The binder covers a patch of an ATPase domain-containing protein where a helix, with both nonpolar and charged side chains, lies beside an exposed β-strand edge. This 66-residue minibinder sets its helices against the patch and pairs its own strand with that edge.

Target sequence: MLKDLAGTRTEAIQAEFAWRALQRGEPVVIMSFLEPPVSLIQEFVTLDWNVIPYLERGQLHIIDCFTYRVDDRQRMFDRMNAWNRHLSKCAEDATTRVRDPSEVSELQSRLDTALEDLDMHDNGIVIVDSLTEFGSLVQPVQAYSFVKDIRADVCKGRFVPIFAGATVGSEADVFPTTWST

Starting binder sequence: SERLRRLIEKALEVWDRSADEIREDGSEDTREKFYDLLQALVKEITAELNSDSDDDVHFYLFFFSN

Predicted starting complex, target first:
Amino acid sequence: MLKDLAGTRTEAIQAEFAWRALQRGEPVVIMSFLEPPVSLIQEFVTLDWNVIPYLERGQLHIIDCFTYRVDDRQRMFDRMNAWNRHLSKCAEDATTRVRDPSEVSELQSRLDTALEDLDMHDNGIVIVDSLTEFGSLVQPVQAYSFVKDIRADVCKGRFVPIFAGATVGSEADVFPTTWST
Amino acid sequence: SERLRRLIEKALEVWDRSADEIREDGSEDTREKFYDLLQALVKEITAELNSDSDDDVHFYLFFFSN
């Protein structure tokens, strides 16, 4: 996982900031487009960062924008080893599933609810993992507009920073090197 | 690389310091000061990521002012 393409390195950096925020007693919300919650949790555990207590108390929350693509989720769960089944159960109460992550209004609604439930005002961080995966689900103008909208709602409206990664590929114009205000 | 690790550690230290100072003085000037420092470090981190790889990687950090 951490050895994947460039997106993997941004994920490790995002994990560093998330772990530091959790240790300070701050909430963390992760929008995960690239992988299911169990894999994300395993990444932290692999870094020797036991996030399970933070999941259990709701301090770490995951907005699952990946699992919608898995047609047979019960079969996937049944094929997991006992450890991964344990991680999946630990995550279940700390995860909000998104039915259709290409529906931007649903993404915004789920994010807003999580931030309100955690009382995130000048407290905590939001992680988007990753804008590359999100950009593959929507038209470029929708992706740009979504990012501008969450910057306004989260950063300006709540004073909560957003950490996001992207890899420039054949769709280089989707995510510019510099974001204008 | 060792340089990347130092940059990340510096960014984490600046971020921790910003949390403390903003709690004492939440003015826009104080917040912008730390935003500028962190953005500079994010740019160096991004450059270091790209120097060690053929990938073109972007790492965004958005604050209240952007």

All structures and outcomes here come from computational predictions of the interface, not from measurements. Each mutant is compared with the parent sequence, the best design up to that point. Edits always refer to the binder.

## Mutant 1: W15M

W15, in the first helix, lies against target F17, A21, R24 and I125. What does W15M do?

The modelled interface deteriorates. Methionine keeps F17 and reaches F163 but loses the other three, probably because a slim chain cannot cover the same area as a broad ring.

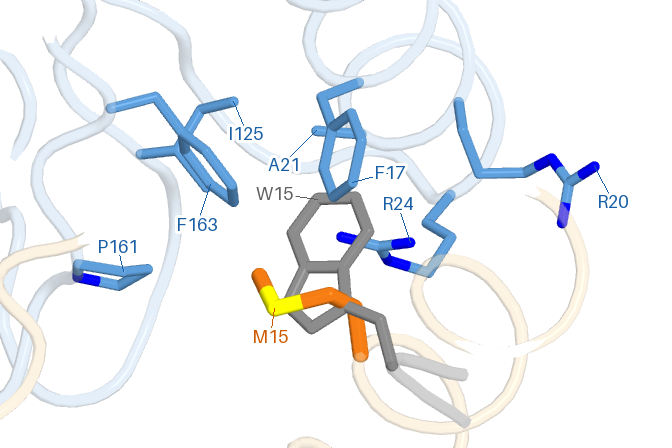
W15M near target F17, A21, R24 and I125, with the old side chain gray, the new one orange and target residues blue. Throughout, dashed lines are the polar contacts of just the one model drawn; the description keeps to bonds found in a majority of the models.

## Mutant 2: R31F

R31, in the second helix, forms a salt bridge with target D122. How does R31F fare?

The modelled interface deteriorates sharply, and the binder cannot be placed reliably. Phenylalanine has no charge to offer D122, a likely part of the cost.

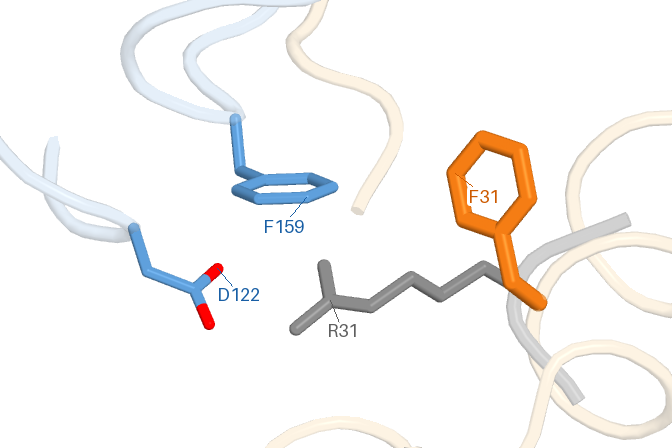
R31F overlaid on the parent's pose, with target D122 and F159.

## Mutant 3: D16N

D16, in the first helix, makes salt bridges to target R20 and R24. What follows from D16N?

A large deterioration follows, leaving no trustworthy model of the complex. Asparagine is similar in size but neutral, which suggests that the charge matters.

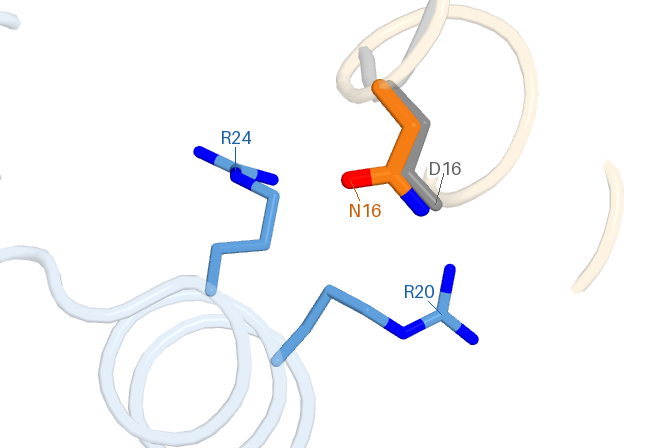
D16N overlaid on the parent's pose, with target R20 and R24.

## Mutant 4: R31S

What happens when R31S puts a small polar residue in place of the arginine paired with target D122?

The modelled interface deteriorates, though less than with phenylalanine. S31 makes no consistent target contact. Both replacements remove the positive charge, and the bulky ring may carry an extra penalty.

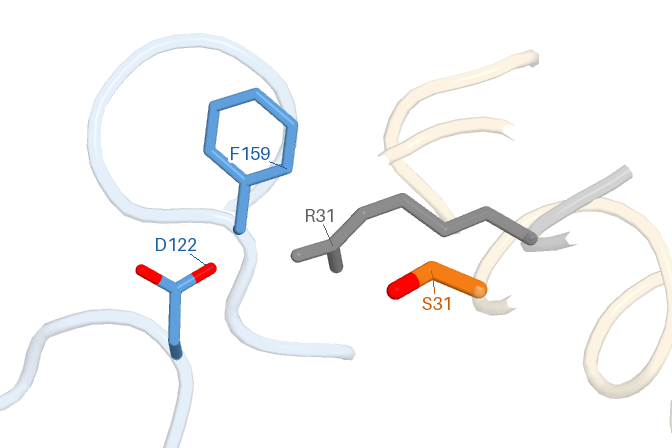
R31S with target D122 and F159.

## Mutant 5: D16L

Besides pairing with both target arginines, D16 rests against R20. How does the nonpolar D16L compare?

The modelled interface deteriorates greatly, with no dependable binding position. Like asparagine, leucine cannot form the salt bridges, the probable common cause.

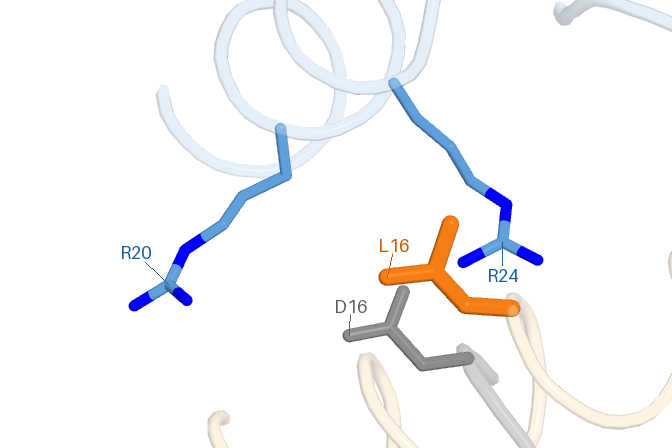
D16L with target R20 and R24.

## Mutant 6: A11V

A11, in the first helix, only grazes target F17. What comes of the larger side chain in A11V?

The result is a steep deterioration and an uncertain placement. Valine may crowd this spot, and its branching near the backbone suits helices less well than alanine.

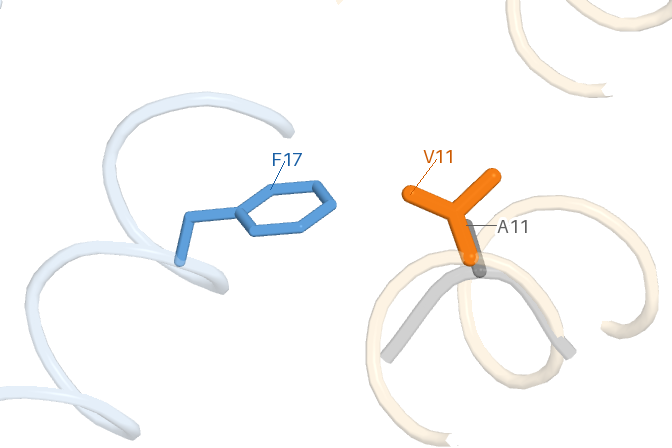
A11V overlaid on the parent's pose, with target F17.

## Mutant 7: I8R/D16E/D52E

I8 in the first helix touches target I13, D16 pairs with R20 and R24, and D52 in the second helix has no regular partner. What does I8R/D16E/D52E do?

The modelled interface deteriorates markedly. Yet R8 keeps I13 and adds a salt bridge to target E16, binder E16 retains both bridges, and E52 stays free. These contacts do not explain the loss, and no single edit can be blamed.

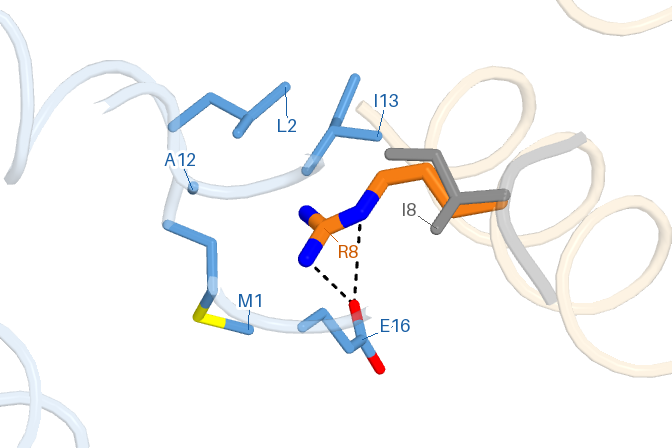
I8R with nearby target residues, including I13 and E16.

## Mutant 8: F63M

F63, on the binder's strand, sits against target P161. How does F63M fare?

The modelled interface improves, and this becomes the parent sequence. M63 only brushes C155 and P161, so the contacts offer no clear reason, although the position remains nonpolar.

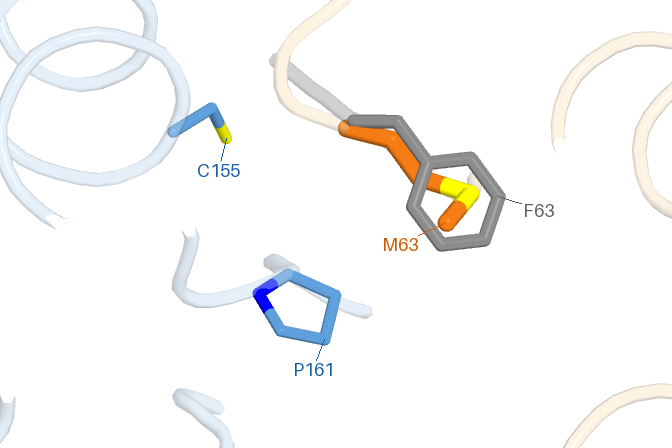
F63M with target C155 and P161.

## Mutant 9: F62Y/M63F/N66Q

On the strand, F62 contacts target V147, R151, I162 and W179, while M63 brushes C155 and P161. The terminal N66 skims R151, K156 and T181. What follows from F62Y/M63F/N66Q?

The modelled interface improves, and all three edits carry forward. Y62 keeps the earlier contacts and adds a hydrogen bond to the W179 backbone, F63 returns to P161, and Q66's backbone hydrogen-bonds to R151. The tyrosine hydroxyl plausibly helps, but its share is not isolated.

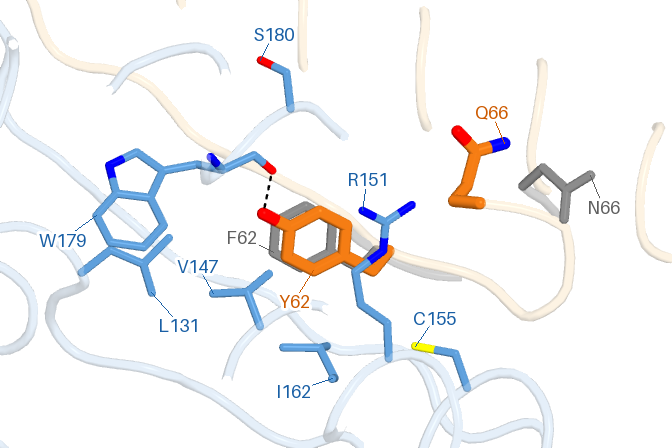
F62Y and N66Q with target residues including V147, R151, I162 and W179.

## Mutant 10: L12I/Y60L/Q66D

L12 in the first helix meets target E16, F17 and R20. Y60 on the strand contacts L131, W179 and S180 and pairs with A164's backbone, while Q66 bonds to R151. What does L12I/Y60L/Q66D do?

The modelled interface deteriorates severely, with no credible placement. Losing the aromatic ring at position 60 could contribute, but the edits cannot be separated here.

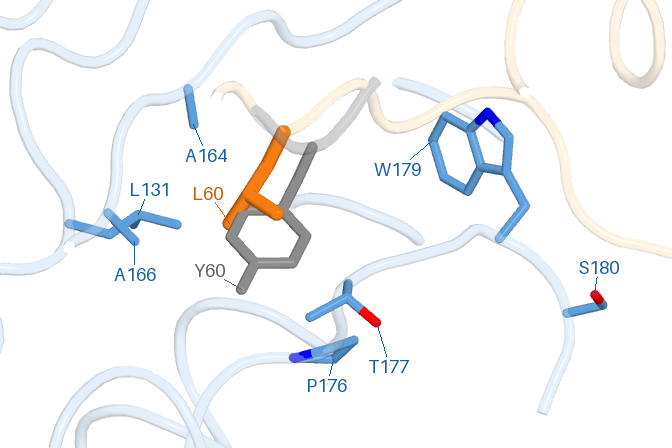
Y60L with target residues including L131, A164, W179 and S180.

## Mutant 11: L12I

What does L12I do alone, at the leucine facing target E16, F17 and R20?

Again the deterioration is large, so this edit could account for the previous result. I12 keeps all three partners, but binder I8, W15 and Y60 lose touch with target E16, A21 and S180, respectively. Isoleucine's branching may disturb how the helix sits.

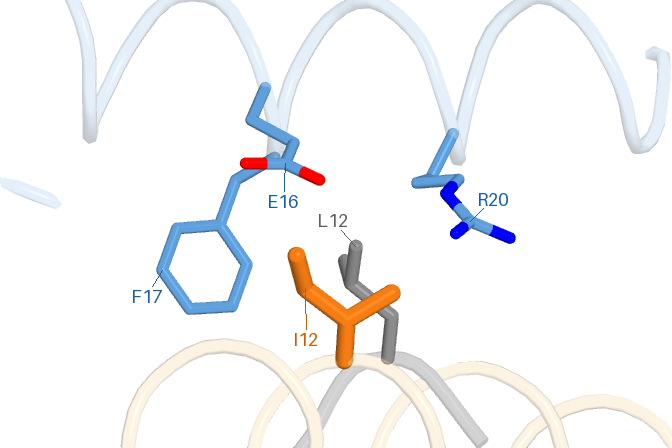
L12I with target E16, F17 and R20.

## Mutant 12: F63K

F63 lies against target P161 in this parent sequence. How does F63K fare?

The modelled interface deteriorates heavily. K63 leaves P161 and just grazes C155, while contacts along the first helix rearrange. A charge probably suits this nonpolar spot poorly.

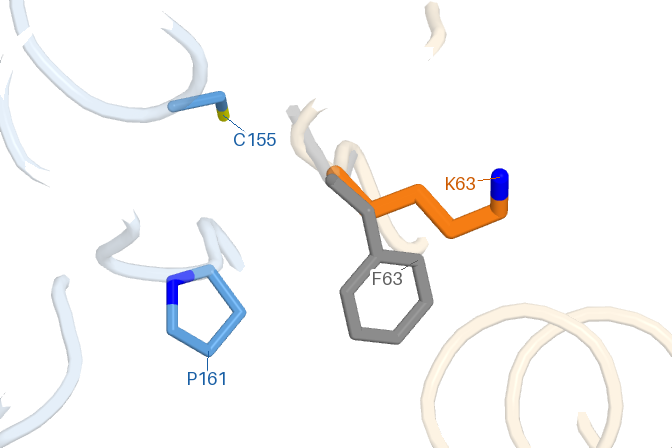
F63K with target C155 and P161.

## Mutant 13: I45E

I45, in the second helix, rests on target I13. What comes of I45E?

A major deterioration results, and the binder's position is unreliable. Glutamate likely pays a price for bringing a charge against a hydrophobic side chain.

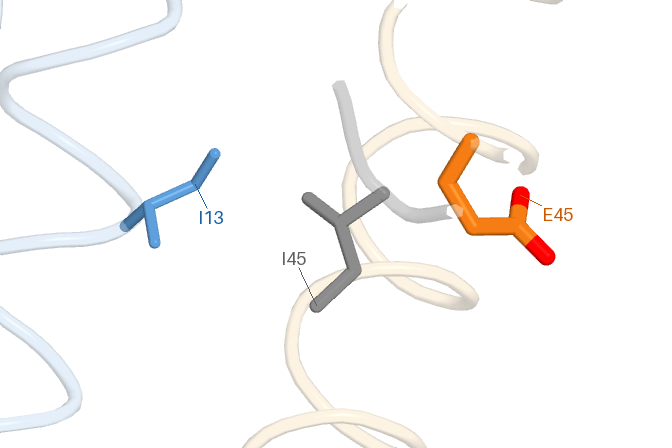
I45E with target I13.

## Mutant 14: F63N

What happens when F63N replaces the ring on target P161 with a neutral amide?

The modelled interface deteriorates, less than with lysine. N63 also loses P161 and only skims C155. Given methionine's earlier result, the position seems to favor nonpolar character without requiring a ring.

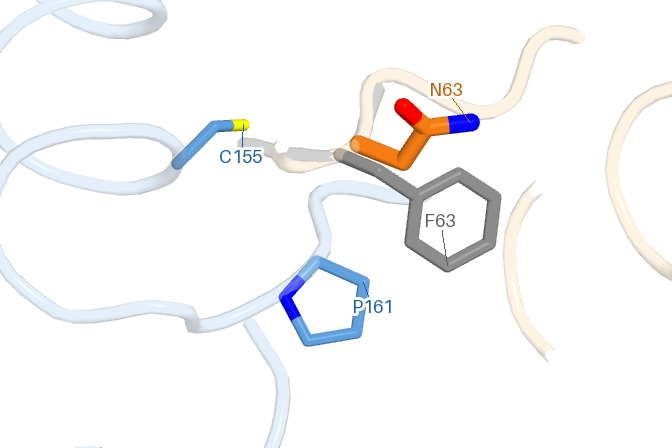
F63N with target C155 and P161.

## Mutant 15: F59Q

F59, on the strand, contacts target T10, I13, Q14 and F163. What does F59Q do?

The modelled interface improves, and the edit is kept. Q59 touches only T10, and the pose shifts as the strand slides by two residues. L61 takes over F59's former partners, while Y62 and F64 now pair with the backbones of target A164 and I162. Glutamine may favor this alignment by fitting the more polar spot near T10.

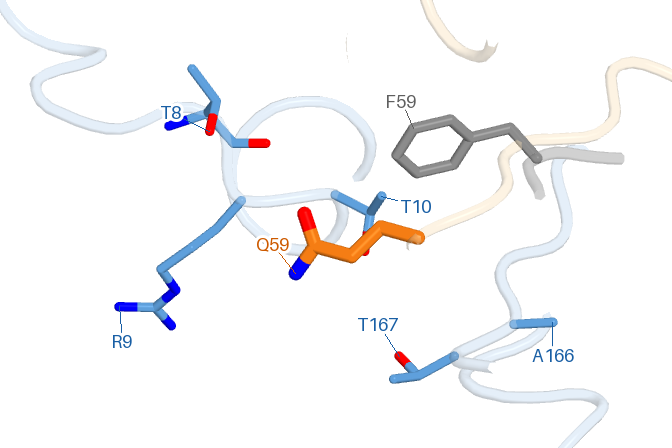
F59Q with the old binder overlaid on the new pose, beside target T8, R9, T10, A166 and T167.

## What the target wants

The best design is F59Q/F62Y/N66Q, with a confident modelled interface far better than the starting one.

Final binder sequence: SERLRRLIEKALEVWDRSADEIREDGSEDTREKFYDLLQALVKEITAELNSDSDDDVHQYLYFFSQ

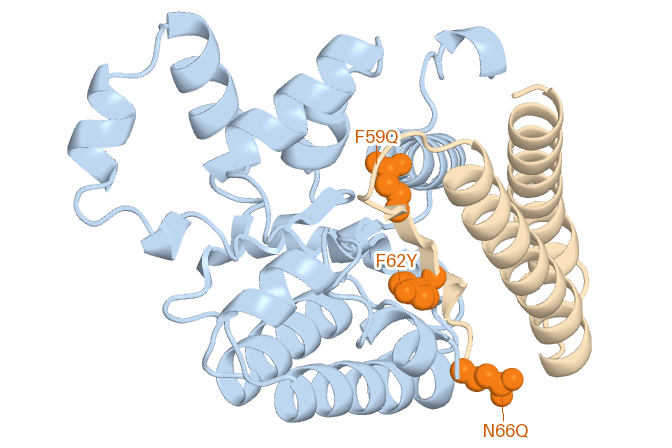
The final complex, with the target pale blue, the binder pale orange and side chains that differ from the start as orange spheres.

The predictions favor a strand that pairs its backbone with target I162, A164, A166 and V168. In the final alignment, aromatic Y60, Y62 and F64 cover target V168/P176, L131/W179 and V147/R151/I162, respectively. On the other face, they favor polar Q59 by T10, L61 against I13 and F163, and a nonpolar residue at 63 near P161.

In the helices, they favor a small A11, leucine at 12 and a broad W15 around target F17, with hydrophobic I45. Acidic D16 complements target R20, and basic R31 complements D122. The predictions disfavor removing either charge, introducing β-branched residues at 11 or 12, shrinking W15, and placing glutamate at 45 or polar side chains at 63.